# Editing a minibinder against a TIGR02444 family protein

The surface this binder covers is mostly helical, and mixes hydrophobic side chains with small polar ones and charges of both signs. It belongs to a TIGR02444 family protein from Pseudoalteromonas, and the sequence shown may be just one domain.

Target: MPNSINSATFWQFSLKFYSDSKVAETLLHWQNHHHKNVNVCLLLLYLNQQHFELSSSHLTELINTLGPFNLTFTQPLRTLRIQLKQHSDLPHYQAMRTQLLATELQFEQQEQQLLIDKLIEFKLGSTSTPDNLSLYINKDLQCAKTDLNQTLLQLKQSAE

Starting binder: NKELREAFLKFLRKLAEAKSEEEGLIVIREYLVDDREDFIAALRQYPREFSGENAGGSADDEEINSLFEEIRKNNPPLFEALKKIMEQ

In silico complex, binder last:
Amino acid sequence: MPNSINSATFWQFSLKFYSDSKVAETLLHWQNHHHKNVNVCLLLLYLNQQHFELSSSHLTELINTLGPFNLTFTQPLRTLRIQLKQHSDLPHYQAMRTQLLATELQFEQQEQQLLIDKLIEFKLGSTSTPDNLSLYINKDLQCAKTDLNQTLLQLKQSAE
Amino acid sequence: NKELREAFLKFLRKLAEAKSEEEGLIVIREYLVDDREDFIAALRQYPREFSGENAGGSADDEEINSLFEEIRKNNPPLFEALKKIMEQ
Repeated sequence: MPNSINSATFWQFSLKFYSDSKVAETLLHWQNHHHKNVNVCLLLLYLNQQHFELSSSHLTELINTLGPFNLTFTQPLRTLRIQLKQHSDLPHYQAMRTQLLATELQFEQQEQQLLIDKLIEFKLGSTSTPDNLSLYINKDLQCAKTDLNQTLLQLKQSAE
Repeated sequence: NKELREAFLKFLRKLAEAKSEEEGLIVIREYLVDDREDFIAALRQYPREFSGENAGGSADDEEINSLFEEIRKNNPPLFEALKKIMEQ
């Protein structure tokens, strides 16, 4: 794998891409209503930007390596944060919320590391215009994909 | 409205404490994940004009304007990222 594909650059890509409010709206909607993992979506878009193409079997391996950590740690912590928000009048709420959010972001970084660790085992093909997100996103979600691709183009142009 | 303003001030204060673009983007992601509805509502309500002389529809909100100016002076890359979000 090229040196440009690593956890640090994937995380930096993710922070910049996710800071677009339309991107965040789309990815959170997919996570909350369509069972799509945000880190998987971000990895697929990151690989589009890097001009690498996955197969369906590669995607299956990535999801499988991520699943145990996501189910055991990330999803239960996220559920706890959401439940705590229903008690936002508690005197220690802000301190607890801050710690839960910081921990949740650390879990998301760990998920990205798990994905990168698996990804570097693959022999990936190269192409000028890959569409890796289509391996993961249903037909009924495809219209929102166009907005993500536009943001990806804008982010690439700004970095250059 | 009062609760929305306080939520937005909390966000801006935390953003002003960021010492790098990356630290600021982490703050933005936290608010998009947890307080997204209030955060987007505040971004749509408060002016996104970034001249020091022309703070749009909340010109008398000195605390909000001061925090925007602090971010602009101390963390220009983060201010540009925030500006892009507010222009959407």

The 88-residue binder lays its second helix across the target's L15, Y18, S19 and L105, and its fifth helix reaches the region around the target's S21. All structures and binding outcomes here come from prediction, and none from measurement. Each step edits the current lead, the best design so far, and is compared with it. Edits always name binder residues.

## Step 1: R29→M

R29, in helix 2, lies against the target's Y18 and L105 and forms a salt bridge with its E108. Methionine here is predicted to be harmless but no better, so it is not kept. M29 gives up the bridge and adds the target's W11 and L15, so hydrophobic contact may make up for the lost charge.

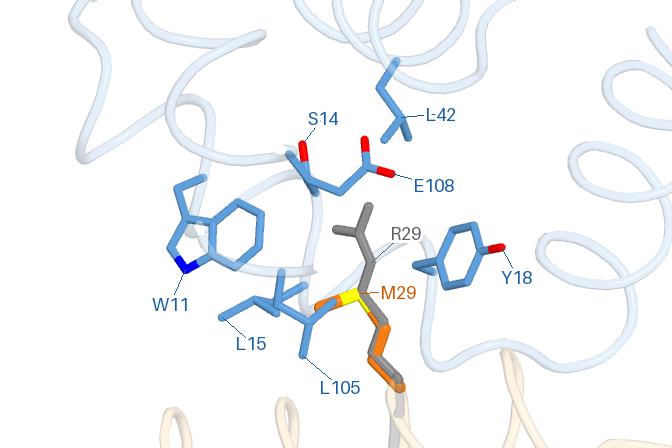
R29→M near the target's W11, L15, Y18, L105 and E108, with the old side chain gray, the new one orange and target residues blue. Throughout, dashed lines are the polar contacts of just the one model drawn; the text counts only contacts that most of the models share.

## Step 2: L32→K

L32, also in helix 2, rests on the target's S19 and A24. With lysine, predicted affinity falls, and leucine stays. The variant has no reliable pose from which to read contacts, but a charge may be costly to bury against these small, neutral residues.

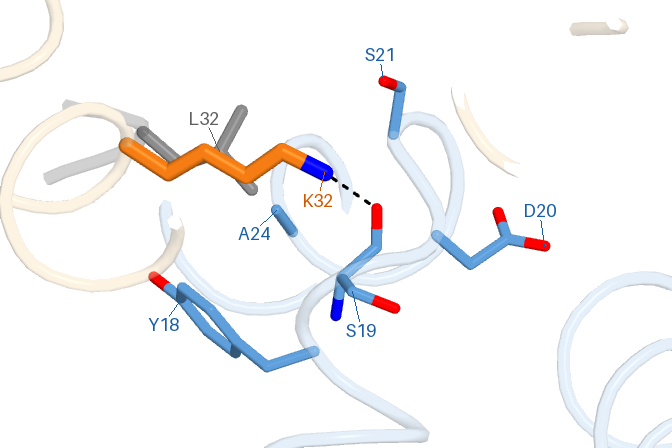
L32→K beside the target's Y18, S19 and A24.

## Step 3: I85→Q

I85, in helix 5, touches the target's S19. The modelled interaction gets stronger, and this variant becomes the current lead. Q85 hydrogen-bonds to the backbone of the target's D20 and S21 and to the S21 side chain. An amide can satisfy polar groups that isoleucine cannot, which probably explains the gain.

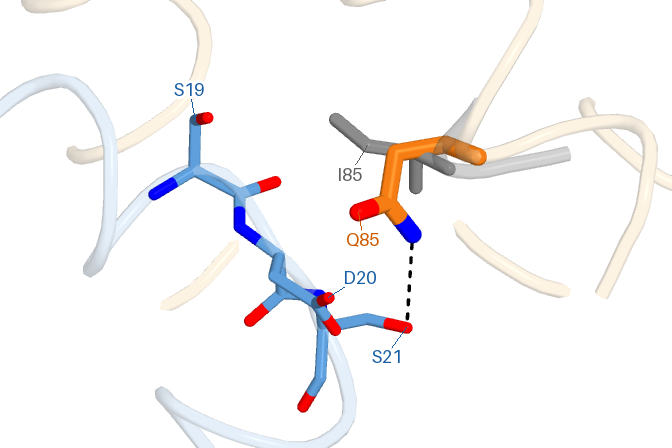
I85→Q beside the target's S19, D20 and S21.

## Step 4: L32→E

L32 now contacts the target's S19, S21 and A24. Glutamate is expected to reduce affinity sharply and is discarded. Again the pose is too uncertain to interpret. Since both signs of charge fare poorly, the site seems to favor a neutral side chain.

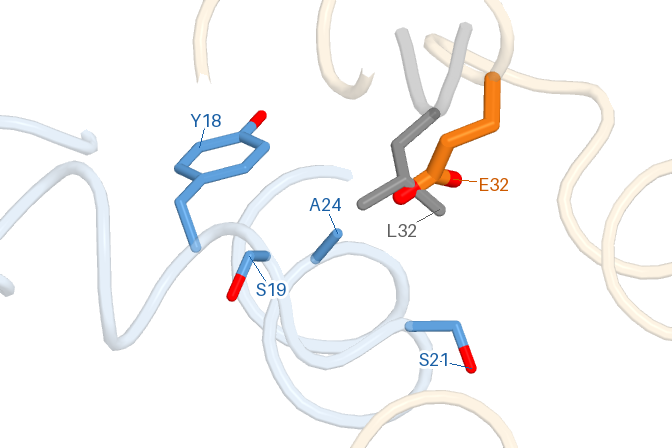
L32→E, laid onto the earlier design's pose, with the target's Y18, S19, S21 and A24.

## Step 5: E53→K

E53 sits in a binder loop with no lasting target contact. Predicted affinity is about the same after this charge reversal, and the current lead stands. K53 finds no steady partner either, which likely explains the indifference.

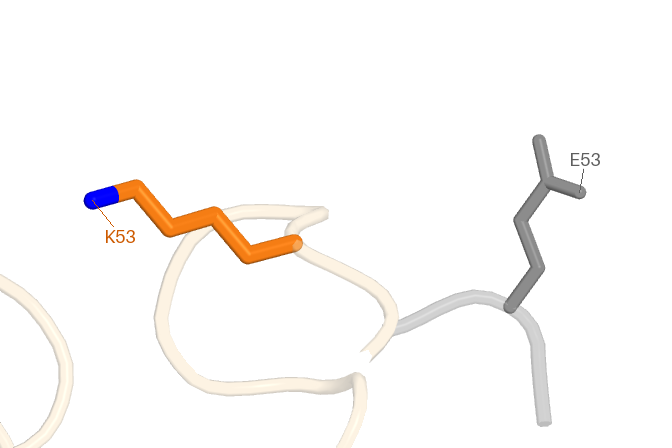
E53→K, with the old binder laid onto the new pose and no target residue close enough to draw.

## Step 6: I40→M + P47→K

Both positions are in helix 3, where I40 touches the target's S21 and P47 makes no consistent contact. The pair is predicted to be helpful and is carried forward. M40 still meets S21, and K47 gains no partner, so contacts do not explain the gain. Replacing proline might steady the helix, but neither edit is tested alone.

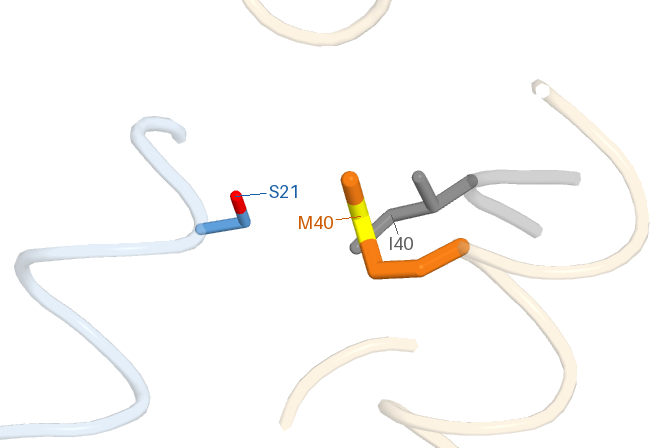
I40→M next to the target's S21.

## Step 7: E30→L + Q85→I

E30, in helix 2, leans on the target's L101, while Q85 hydrogen-bonds to the target's S21 and the backbone nearby. The modelled interaction gets much weaker, and both edits are dropped. L30 keeps the L101 contact, but I85 merely touches S19. Step 3 makes the lost hydrogen bonds a likely cause, though L30 may contribute.

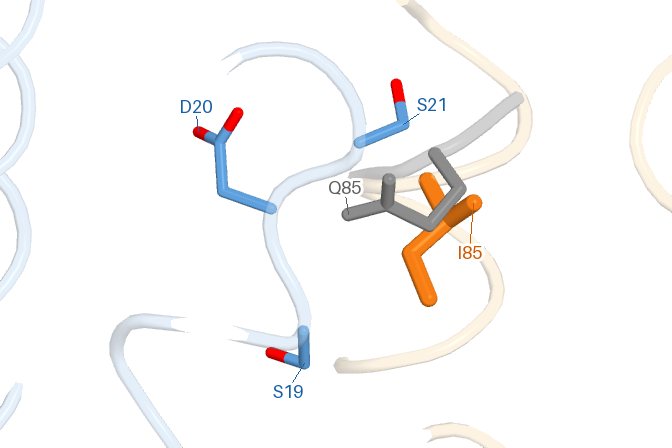
Q85→I with the target's S19, D20 and S21.

## Step 8: D35→L

D35, in the loop after helix 2, forms salt bridges with the target's K85 and R97. Predicted affinity falls steeply, so aspartate remains. No dependable pose emerges for the variant. Leucine cannot pair with these basic residues, a plausible reason for the loss.

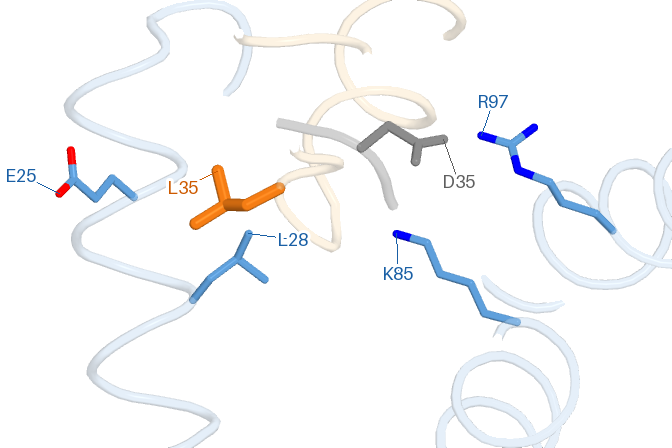
D35→L, laid onto the earlier design's pose, with the target's E25, L28, K85 and R97.

## Step 9: I28→V

I28, in helix 2, sits against the target's S19. Shortening it is predicted to be harmful, and the edit is set aside. V28 touches the same residue, so the contacts offer no clear reason; with one carbon fewer, it may fill the space less well.

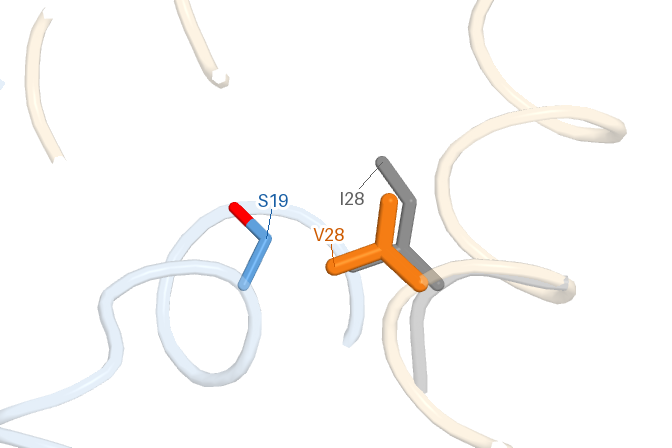
I28→V against the target's S19.

## Step 10: K10→R + V33→N

K10, in helix 1, only grazes the target's Q94, and V33, in helix 2, lies on the target's Y18. Predicted affinity rises, making this the current lead. R10 now hydrogen-bonds to Q94 and N33 to Y18, although the binder's D34 and D35 lose their respective bridges to the target's R81 and R97. The new bonds may outweigh those losses, but the credit cannot be divided between the edits.

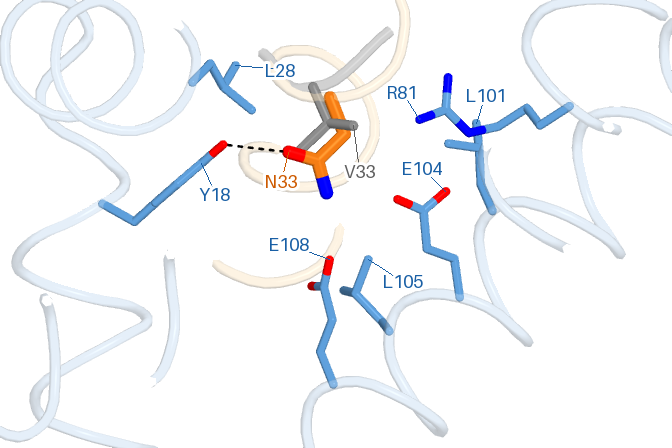
V33→N amid the target's Y18, L101, L105 and E108.

## Step 11: E22→M + R36→S

E22, in helix 2, touches the target's L15. R36, in helix 3, contacts the target's A24 and forms a salt bridge with its E25. Together the edits are expected to reduce affinity greatly, and neither is kept. M22 retains L15 and adds the target's Q12, while S36 only brushes the target's K85. The missing bridge is the likelier cause, though it is not isolated.

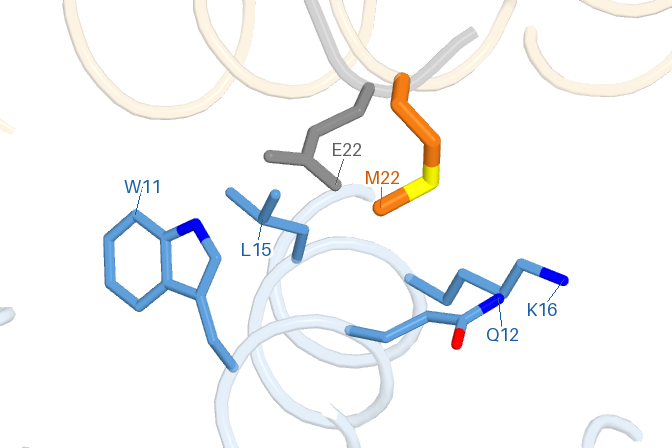
E22→M near the target's Q12, L15 and K16.

## Step 12: R10→Q + L32→F

R10 hydrogen-bonds to the target's Q94, and L32 nestles among its Y18, S19, S21 and A24. The modelled interaction weakens, leaving the current lead in place. Q10 loses the hydrogen bond, and F32 keeps Y18 and A24 but neither serine. Shorter reach at position 10 or an ill-fitting ring at 32 could be responsible.

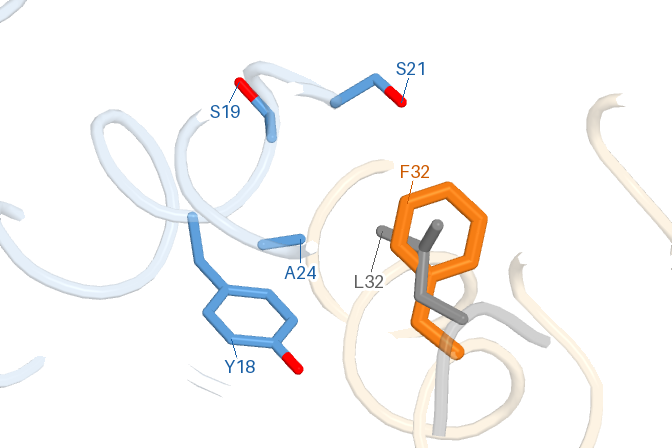
L32→F among the target's Y18, S19, S21 and A24.

## Step 13: E30→Q

E30 still rests on the target's L101. Removing its charge leaves predicted affinity essentially unchanged, and the edit is not adopted. Q30 makes the same contact, suggesting that the charge matters little here.

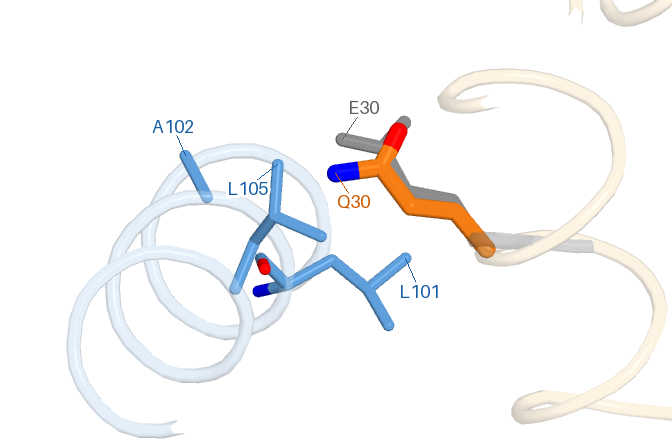
E30→Q near the target's L101, A102 and L105.

## Step 14: R29→Y

R29 lies along the target's W11, Y18 and L105 and bridges to its E108. Tyrosine is predicted to be harmful, so arginine stays. Y29 touches the target's L15, Y18 and L105 but loses W11 and the bridge. Methionine gave up that bridge without a predicted cost, so the rigid ring may simply fit less well than a flexible chain.

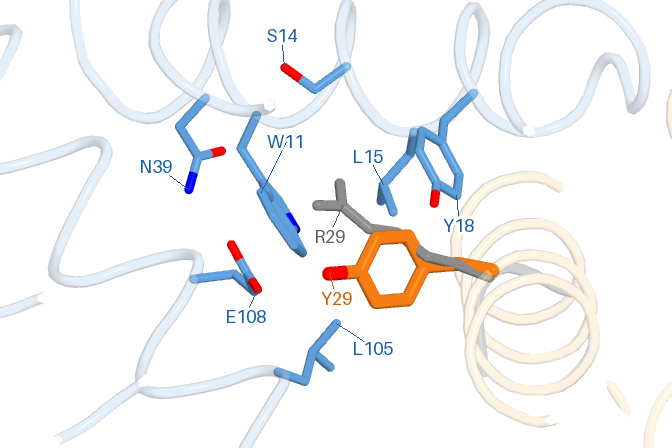
R29→Y with the target's W11, L15, Y18, L105 and E108.

## Step 15: A81→T

A81, in helix 5, has no stable contact with the target. Threonine is expected to enhance affinity and joins the current lead. T81 just reaches the target's K16 and S19. It may fill a little space at the edge, but such light contact hardly explains the gain.

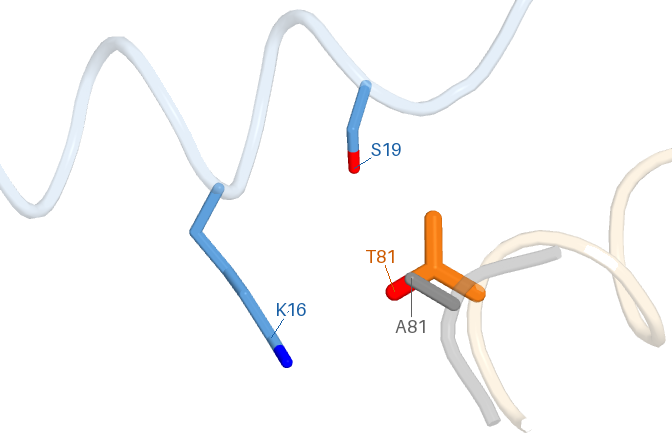
A81→T near the target's K16 and S19.

## The resulting design

The best design carries K10→R + V33→N + I40→M + P47→K + A81→T + I85→Q. Its predicted binding is far better than the starting binder's, and its interface is modelled with confidence.

Final binder: NKELREAFLRFLRKLAEAKSEEEGLIVIREYLNDDREDFMAALRQYKREFSGENAGGSADDEEINSLFEEIRKNNPPLFETLKKQMEQ

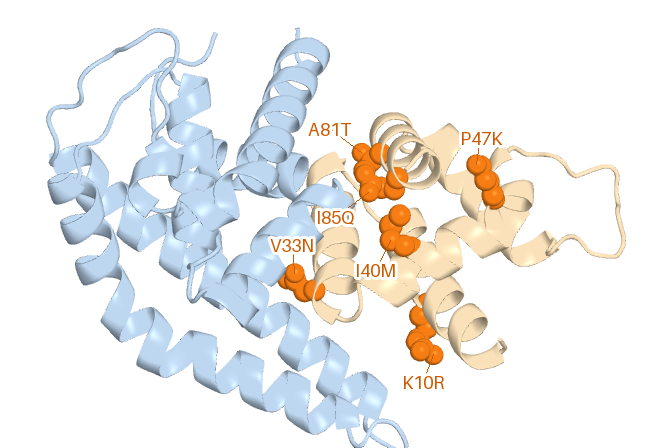
The final complex, with the target pale blue, the binder pale orange and side chains that differ from the start as orange spheres.

## What this target wants

The predictions favor a largely hydrophobic face on binder helix 2. Its L25 and I26 cover the target's L15, though neither is varied here. Position 28 prefers isoleucine to valine, position 32 leucine to lysine or glutamate, and position 29 a long, flexible arginine or methionine to tyrosine.

Around that face, the models favor matched polar groups. The binder's Q85 bonds to the target's backbone at S19 and S21, and its D34 and D35 face the target's basic K85 and R97. The binder's R36 pairs with the target's E25, its R10 with Q94 and its N33 with Y18, although these three are judged only in paired edits. Threonine is preferred to alanine at binder position 81.

The predictions argue against a charge at binder position 32, and against trading the polar contacts at positions 35 and 85 for hydrophobic side chains.